An arginine in one of the target's loops stands out at this site: in the starting model, all three helices of the binder and its central loop reach it. The target is a GRF-type domain-containing protein from the grass family, Poaceae, possibly just one domain of it, and the binder is a 66-residue minibinder.

Target sequence: MAFSSSSTSSQVSWSSERGARKSPIPYRVPPLAYEPGVLCHCREKAALWISWSDANPGRRYLKCFRARDGGCNFIRWYEGPHNAFVQGLLFDLRNEVWNLKRERAELQHAIGDAVMQLNEQKKVMQ

Starting binder: VSERNRRLFLRVARRAGIDVEPDSPAADALFARFMEFYQESPHDGPDQTEEEEVAEMAIDFRAFLQ

Co-folded model of the target and the binder:
Amino acid sequence: MAFSSSSTSSQVSWSSERGARKSPIPYRVPPLAYEPGVLCHCREKAALWISWSDANPGRRYLKCFRARDGGCNFIRWYEGPHNAFVQGLLFDLRNEVWNLKRERAELQHAIGDAVMQLNEQKKVMQ
Amino acid sequence: VSERNRRLFLRVARRAGIDVEPDSPAADALFARFMEFYQESPHDGPDQTEEEEVAEMAIDFRAFLQ
């Protein structure tokens, strides 16, 4: 309730170009908050992420936390593949969330344009 | 920036059509800022190929530069 939806999702939900690859939902925990830790090839705790690929939606995987910052190429699945029903369900839900986020952004833009138009008409009438 | 990551980001820049001077301090600084931007939005997994990763990173790199 207090920290509900307001703080994180809107800032992370970027342009439509990125939305196709982004997690449909915000992560509830930081990528290093899981236990017990699994070490990457650097002998540091690997980050736990969630895949949203077509083949493995919602499937967690481990990756070197510093993979793009001097780390290593450690990457592996944290858990086995989901059964076909769960995979299909998560795939469909992901797509629906992405679609709804895109529609919301389009409507917000259209509302903004309409407000600007009304404000401009108001100025002209005075 | 590691040698591996420098090569990766140069491929990303080339794929994005962005001219970057190799092995320059400016390129390293740019890649460091892009790393921070990109790491905050992870979306790859073990079933993504390197070519797919480069292609997606190139889209993000162009967006980052905007």

The structures are predictions, and every change in binding comes from computationally evaluating those interfaces, not from measurement.

That arginine is Arg68. Beside it, the binder's loop between helices 2 and 3 lies across target strands bearing Trp49, Tyr61, Lys63, Ile75 and Trp77, while acidic residues on binder helix 3 pair with the target's Arg18, Arg21 and Arg68. Each candidate is compared with the parent sequence, the best design so far, and its mutations are kept only if it becomes the new parent. Mutations are always in the binder.

## Candidate 1: position 42

Phenylalanine in place of Pro42 is predicted to weaken binding. The loop proline packs against the target's Trp49, whereas the mutant has no reliable docked arrangement. A larger ring need not pack better, and this one may also cost the loop the rigidity that proline supplies.

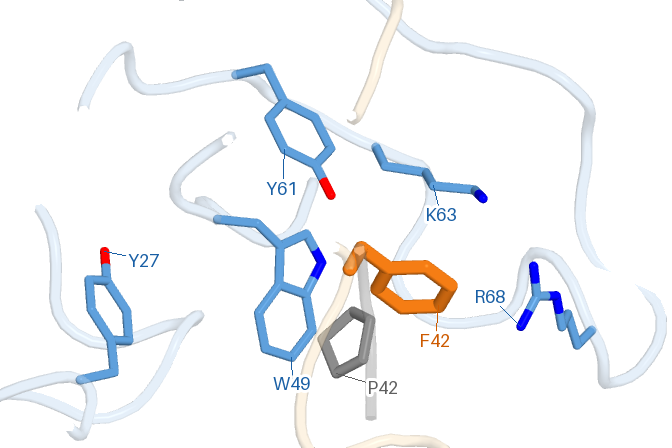
Phenylalanine in place of Pro42 near Trp49 and Tyr61, with the old side chain gray, the new one orange and target residues blue. The close-ups each come from a single predicted structure, whose polar contacts are dashed; a bond that most other predictions lack is treated as absent in the text.

## Candidate 2: position 4

With histidine in place of Arg4, predicted affinity is lower. From helix 1, the arginine hydrogen-bonds to the backbone of target Gly71. Histidine is shorter and may not span that gap, though the modelled complex is too uncertain to tell.

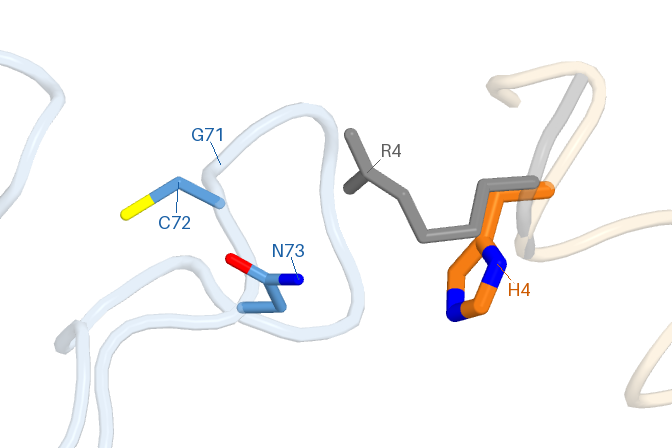
Histidine in place of Arg4, near target Gly71, Cys72 and Asn73.

## Candidate 3: position 47

Glutamate in place of Asp47 is expected to hurt. This loop aspartate hydrogen-bonds to the target's Ser53 and Asn56 and rests against Trp77. Glutamate keeps the charge but adds a methylene, and the binder no longer docks convincingly, which suggests that reach matters here.

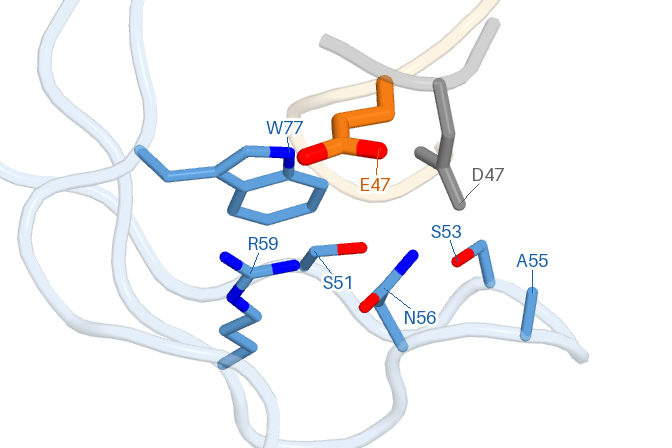
Glutamate in place of Asp47, overlaid on the parent pose near target Ser53, Asn56 and Trp77.

## Candidate 4: positions 26, 46 and 60

Glutamate in place of Ala26, phenylalanine in place of Pro46 and alanine in place of Asp60 together lower predicted affinity. Ala26, in helix 2, has no lasting target contact, but Pro46 nestles against Tyr61, Ile75, Arg76 and Trp77, and Asp60 forms salt bridges with Arg18 and Arg21. No dependable pose emerges, and disturbed packing cannot be separated from lost charge pairing.

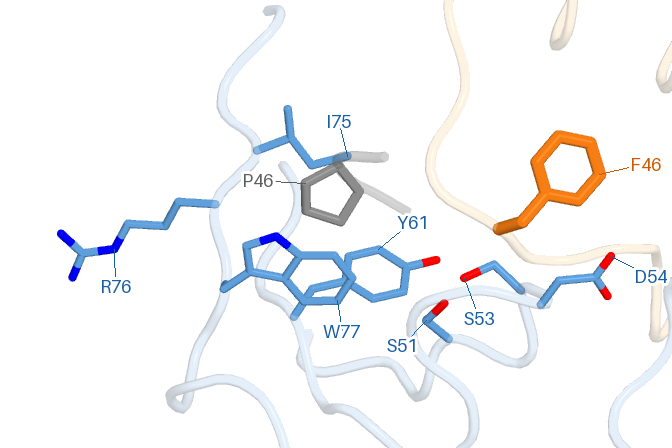
Phenylalanine in place of Pro46, overlaid on the parent pose near target Tyr61, Ile75 and Trp77.

## Candidate 5: positions 40, 43 and 60

Arginine in place of Glu40, proline in place of His43 and glutamate in place of Asp60 are predicted to strengthen binding. His43 only grazes the target's Arg21 and Tyr61; proline packs against Trp49 and Lys63 and hydrogen-bonds to Tyr61 through its backbone. Glu60 keeps just the Arg21 salt bridge, and residue 40 makes no persistent contact either way.

The binder shifts, bringing the backbones of its Tyr38, Ser41 and Pro42 into hydrogen bonds with Arg68. Its Met35 and Asp44 let go of that arginine, and Asp44 loses its bond to Tyr61. A stiffer, better-seated loop is a plausible explanation, but the proline is never tested alone. All three mutations enter the parent sequence.

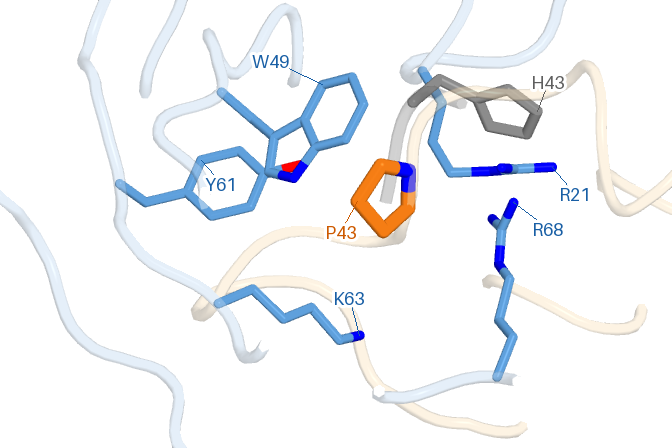
Proline in place of His43 near target Trp49, Tyr61 and Lys63, with the old binder overlaid on the new pose.

## Candidate 6: positions 38, 46 and 57

Predicted affinity falls sharply with proline in place of Tyr38, arginine in place of Pro46 and phenylalanine in place of Met57. In the parent, Tyr38 packs on target Arg68, Pro46 sits against Tyr61, Ile75 and Trp77, and Met57 brushes Arg21. The mutant's placement is unresolved. Proline could distort helix 2, and arginine brings charge to a largely nonpolar patch.

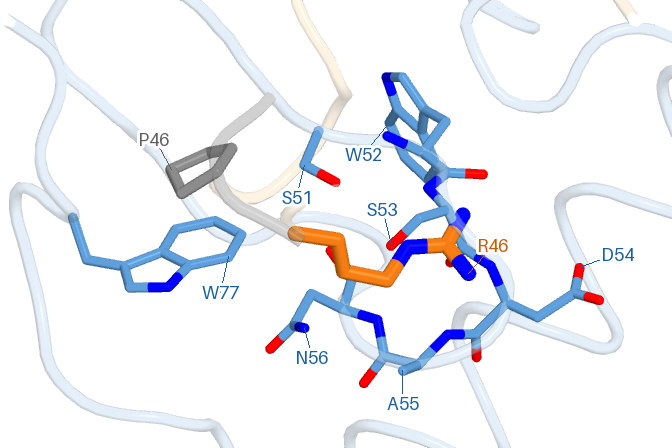
Arginine in place of Pro46, overlaid on the parent pose near target Ser53, Asp54 and Trp77.

## Candidate 7: position 59

Alanine in place of Ile59 leaves predicted affinity about the same. Neither side chain on helix 3 holds a steady contact in this pose, so trimming it probably costs little. Binder Glu56 gains a salt bridge with target Arg21, to no clear benefit, and the parent keeps isoleucine.

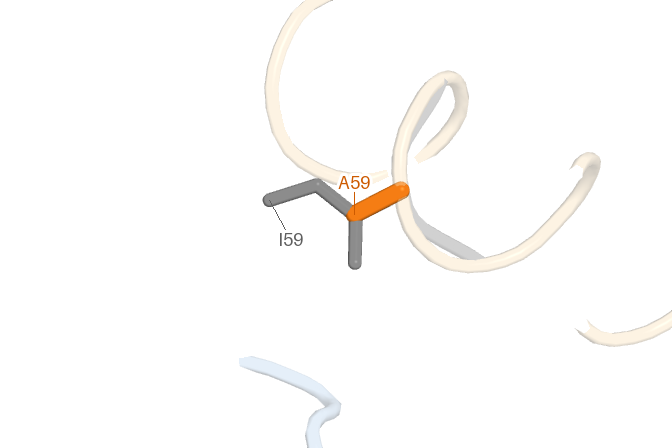
Alanine in place of Ile59, with the old binder overlaid on the new pose and no target residue close enough to draw.

## Candidate 8: positions 46, 56 and 59

Lysine in place of Pro46, serine in place of Glu56 and leucine in place of Ile59 are expected to hurt badly. No trustworthy complex is modelled. The two helix 3 residues have little or no target contact in the parent, so suspicion falls on exchanging proline's compact ring for a flexible, charged chain, although this is not isolated.

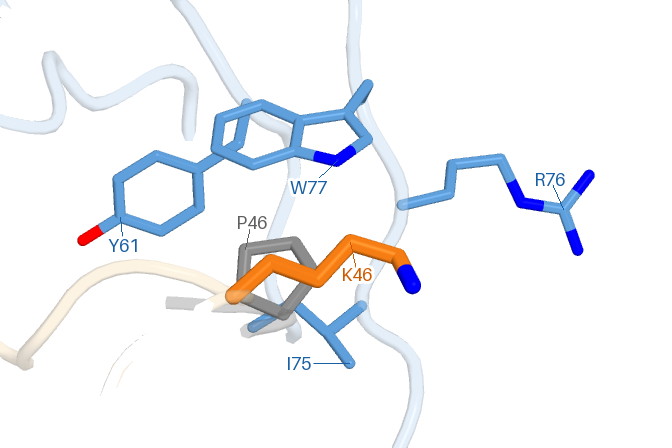
Lysine in place of Pro46, near target Tyr61, Ile75, Arg76 and Trp77.

## Candidate 9: position 45

Alanine in place of Gly45 is predicted to strengthen binding greatly. The loop glycine hardly reaches the target's Tyr61 and Ile75, while alanine packs against Ser51 and Tyr61. Its methyl group probably fills a small gap and also restricts the backbone.

The pose changes too. Binder Gln39 gains a backbone hydrogen bond to Arg21, and Glu52 comes against the like-charged Asp54, while the Asn5 bond to Arg68 and the Glu60 salt bridge to Arg21 disappear. Helix 3 now lies along the target helix bearing Trp98 and Lys101. This candidate becomes the parent sequence.

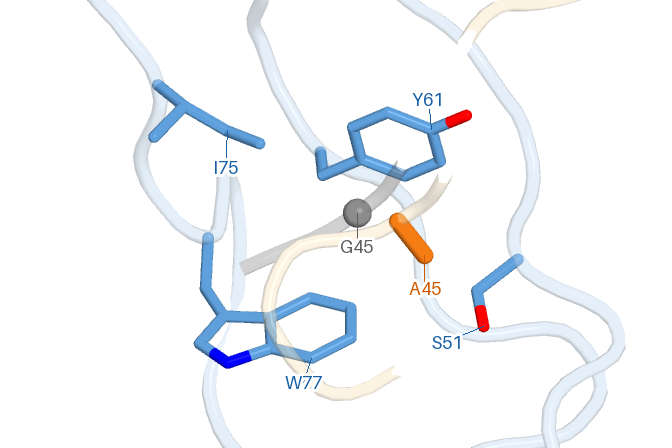
Alanine in place of Gly45, near target Ser51, Tyr61, Ile75 and Trp77.

## Candidate 10: position 44

Glutamine in place of Asp44 makes little difference to predicted binding. The loop loses a salt bridge with target Lys63 but keeps its backbone hydrogen bond to that residue, so the charge appears dispensable. Elsewhere, binder Tyr38 adds a hydrogen bond to Arg68 and Ala63 meets Lys101, while Gln39, Ala45 and Glu52 each give up a contact. The parent is unchanged.

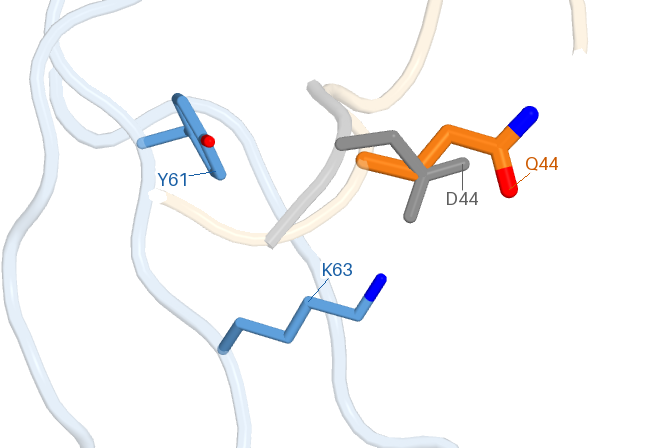
Glutamine in place of Asp44, near target Tyr61 and Lys63.

## Candidate 11: positions 43, 45 and 50

With aspartate in place of Pro43, glycine in place of Ala45 and proline in place of Glu50, predicted affinity is much lower. Asp43 forms salt bridges with the target's Lys63 and Arg68, but lacks proline's packing on Trp49 and backbone bond to Tyr61. Glycine gives up alanine's packing, and residue 50, in helix 3, has no regular partner. As the binder shifts, its Pro42 also leaves Trp49. New charge pairs apparently cannot make up for a looser fit.

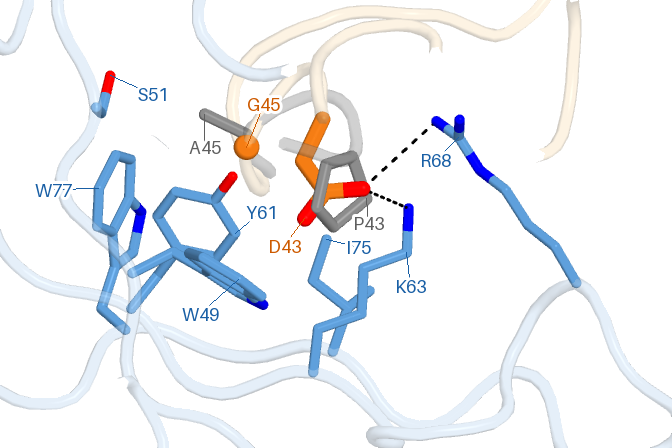
Aspartate in place of Pro43 and glycine in place of Ala45, near target Trp49, Tyr61, Lys63 and Arg68.

## Candidate 12: positions 45, 46 and 62

Glycine in place of Ala45, tyrosine in place of Pro46 and tyrosine in place of Arg62 are predicted to weaken binding severely. Both loop residues normally pack against target Tyr61, and Arg62 on helix 3 rests on Ala105. The mutant cannot be placed with confidence. Undoing the helpful alanine probably contributes, so the effect of either tyrosine remains unknown.

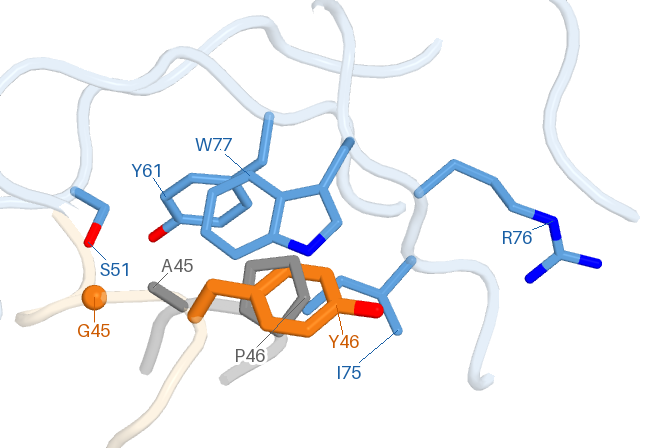
Tyrosine in place of Pro46 and glycine in place of Ala45, near target Ser51, Tyr61 and Trp77.

## Candidate 13: position 39

Tryptophan in place of Gln39 is expected to hurt considerably. Near the end of helix 2, the backbone hydrogen bond to target Arg21 disappears and the large ring only skims Arg68. Binder Ile59 also loses its packing on Arg102. These modest changes do not readily explain so large a drop.

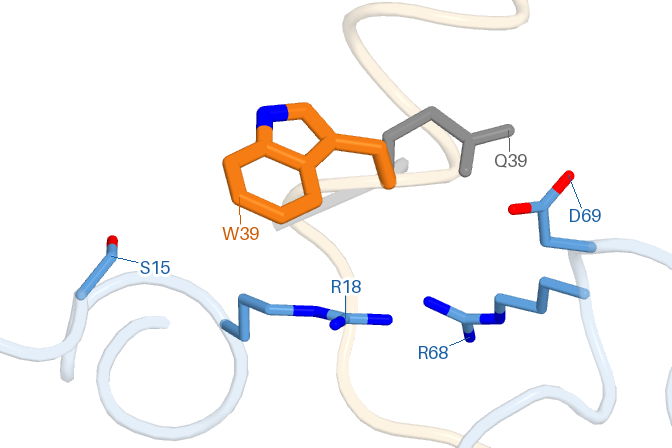
Tryptophan in place of Gln39, near target Arg18, Arg68 and Asp69.

## Candidate 14: position 60

Arginine in place of Glu60 gives far lower predicted affinity. The glutamate packs against target Lys101 and forms a salt bridge with it; arginine finds no stable partner, probably because like charges repel. The binder moves, gaining helix 1 contacts with Gly70 and Arg68 but losing those of Gln39 with Arg21, Asp44 with Lys63 and Ala45 with Ser51.

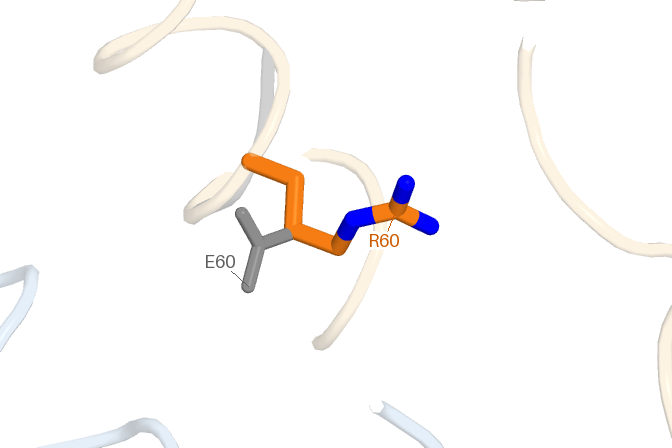
Arginine in place of Glu60, with the old binder overlaid on the new pose and no target residue near enough to show.

## Candidate 15: positions 43, 44 and 46

Arginine in place of Pro43, methionine in place of Asp44 and glutamate in place of Pro46 are predicted to weaken binding drastically. The original residues engage the target's Trp49, Lys63, Tyr61, Ile75 and Trp77, and the variant has no credible binding geometry. Removing two prolines at once probably sacrifices both packing and loop shape.

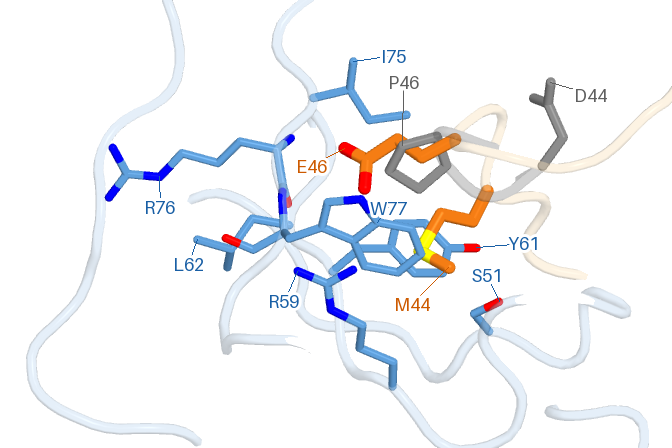
Glutamate in place of Pro46 and methionine in place of Asp44, overlaid on the parent pose near target Tyr61, Ile75 and Trp77.

## Candidate 16: position 56

For arginine in place of Glu56, predicted affinity is lower. Both side chains pack from helix 3 against target Trp98, but binder Asp44 loses its backbone hydrogen bond to Lys63. The local contacts do not explain the result, though positive charge may be unwelcome near a helix carrying Lys101 and Arg102.

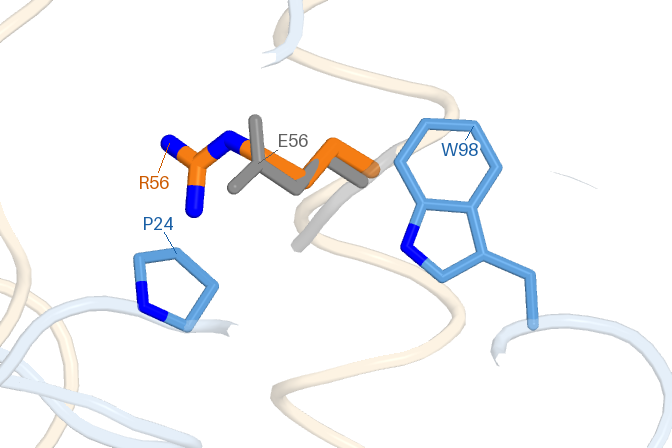
Arginine in place of Glu56, near target Pro24 and Trp98.

## Candidate 17: positions 38, 43 and 52

Phenylalanine in place of Tyr38, glycine in place of Pro43 and arginine in place of Glu52 are expected to hurt a great deal. Tyr38 loses only its hydroxyl, and Arg52 could in principle relieve repulsion from target Asp54, yet the docking becomes uncertain. Glycine, which removes the ring packed against Trp49 and Lys63, is a likely but unproven cause.

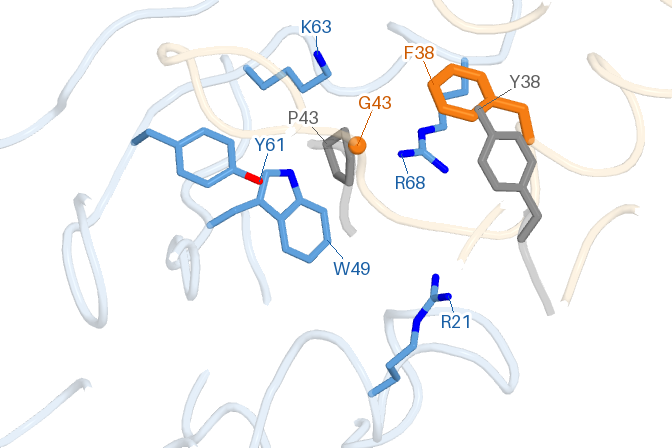
Glycine in place of Pro43 and phenylalanine in place of Tyr38, near target Trp49, Lys63 and Arg68.

## Candidate 18: positions 8, 39 and 44

Valine in place of Leu8, proline in place of Gln39 and glutamine in place of Asp44 raise predicted affinity. Residue 8, in helix 1, has no consistent target contact. Pro39 gives up the Arg21 bond and lightly touches Trp49 and Arg68, while Gln44 keeps the backbone bond to Lys63 without the salt bridge.

In the shifted pose, binder Tyr38 adds a hydrogen bond to Arg68, Glu53 forms a salt bridge with it, and Ala63 packs on Lys101. Ala45 slips off Ser51, and Glu52 stops packing on Asp54. Gln44 alone was neutral, so the gain presumably needs another of the mutations, perhaps Pro39 shaping the approach to the loop. All three are carried forward.

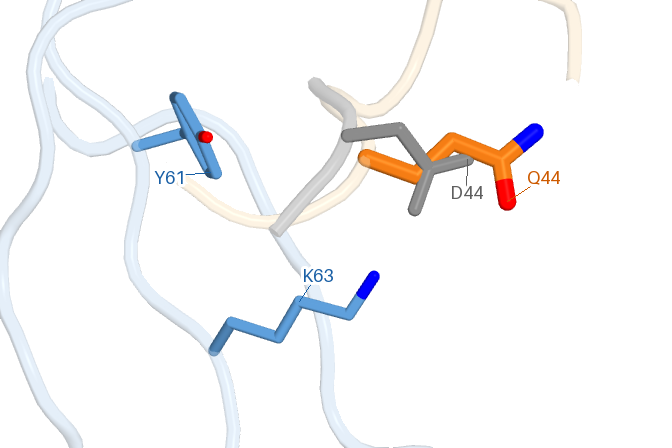
Glutamine in place of Asp44, beside target Tyr61 and Lys63.

## The resulting design

Candidate 18 is the best overall, with a confidently modelled interface and much higher predicted affinity than the start. It carries Val8, Pro39, Arg40, Pro43, Gln44, Ala45 and Glu60.

Final binder: VSERNRRVFLRVARRAGIDVEPDSPAADALFARFMEFYPRSPPQAPDQTEEEEVAEMAIEFRAFLQ

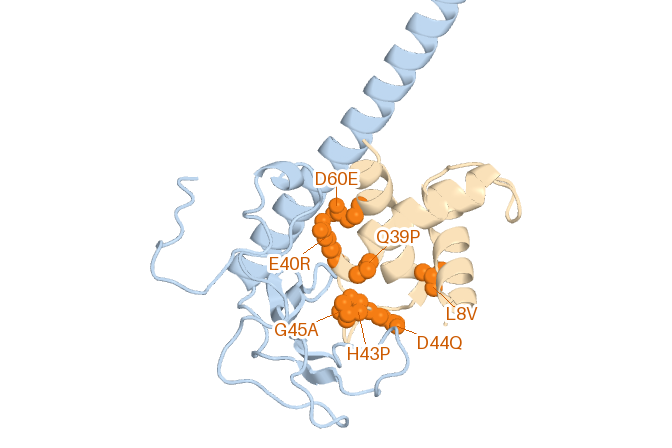
The final complex, with the target pale blue, the binder pale orange and side chains that differ from the start shown as orange spheres.

## What this target wants

The predictions favor a compact, proline-rich binder loop across the target's strands: Pro42 and Pro43 on Trp49, a small methyl group at 45 on Tyr61, and Pro46 against Tyr61, Ile75 and Trp77. Position 47 prefers aspartate's short reach to Ser53 and Asn56. Position 44 bonds to Lys63 through its backbone and accepts aspartate or glutamine.

Target Arg68 is held by the binder's Tyr38, Glu53 and the backbones of Ser41 and Pro42. On helix 3, the predictions favor glutamate at 56, against Trp98, and at 60, paired with Lys101, while Ile59, Arg62, Ala63 and the terminal Gln66 extend the packing along that target helix.

They disfavor arginine at 56 or 60, tryptophan at 39, phenylalanine at 42, glycine at 45 and, in the starting pose, histidine at 4. Replacing Pro43 or Pro46 also lowers predicted affinity every time, though always in company with other mutations.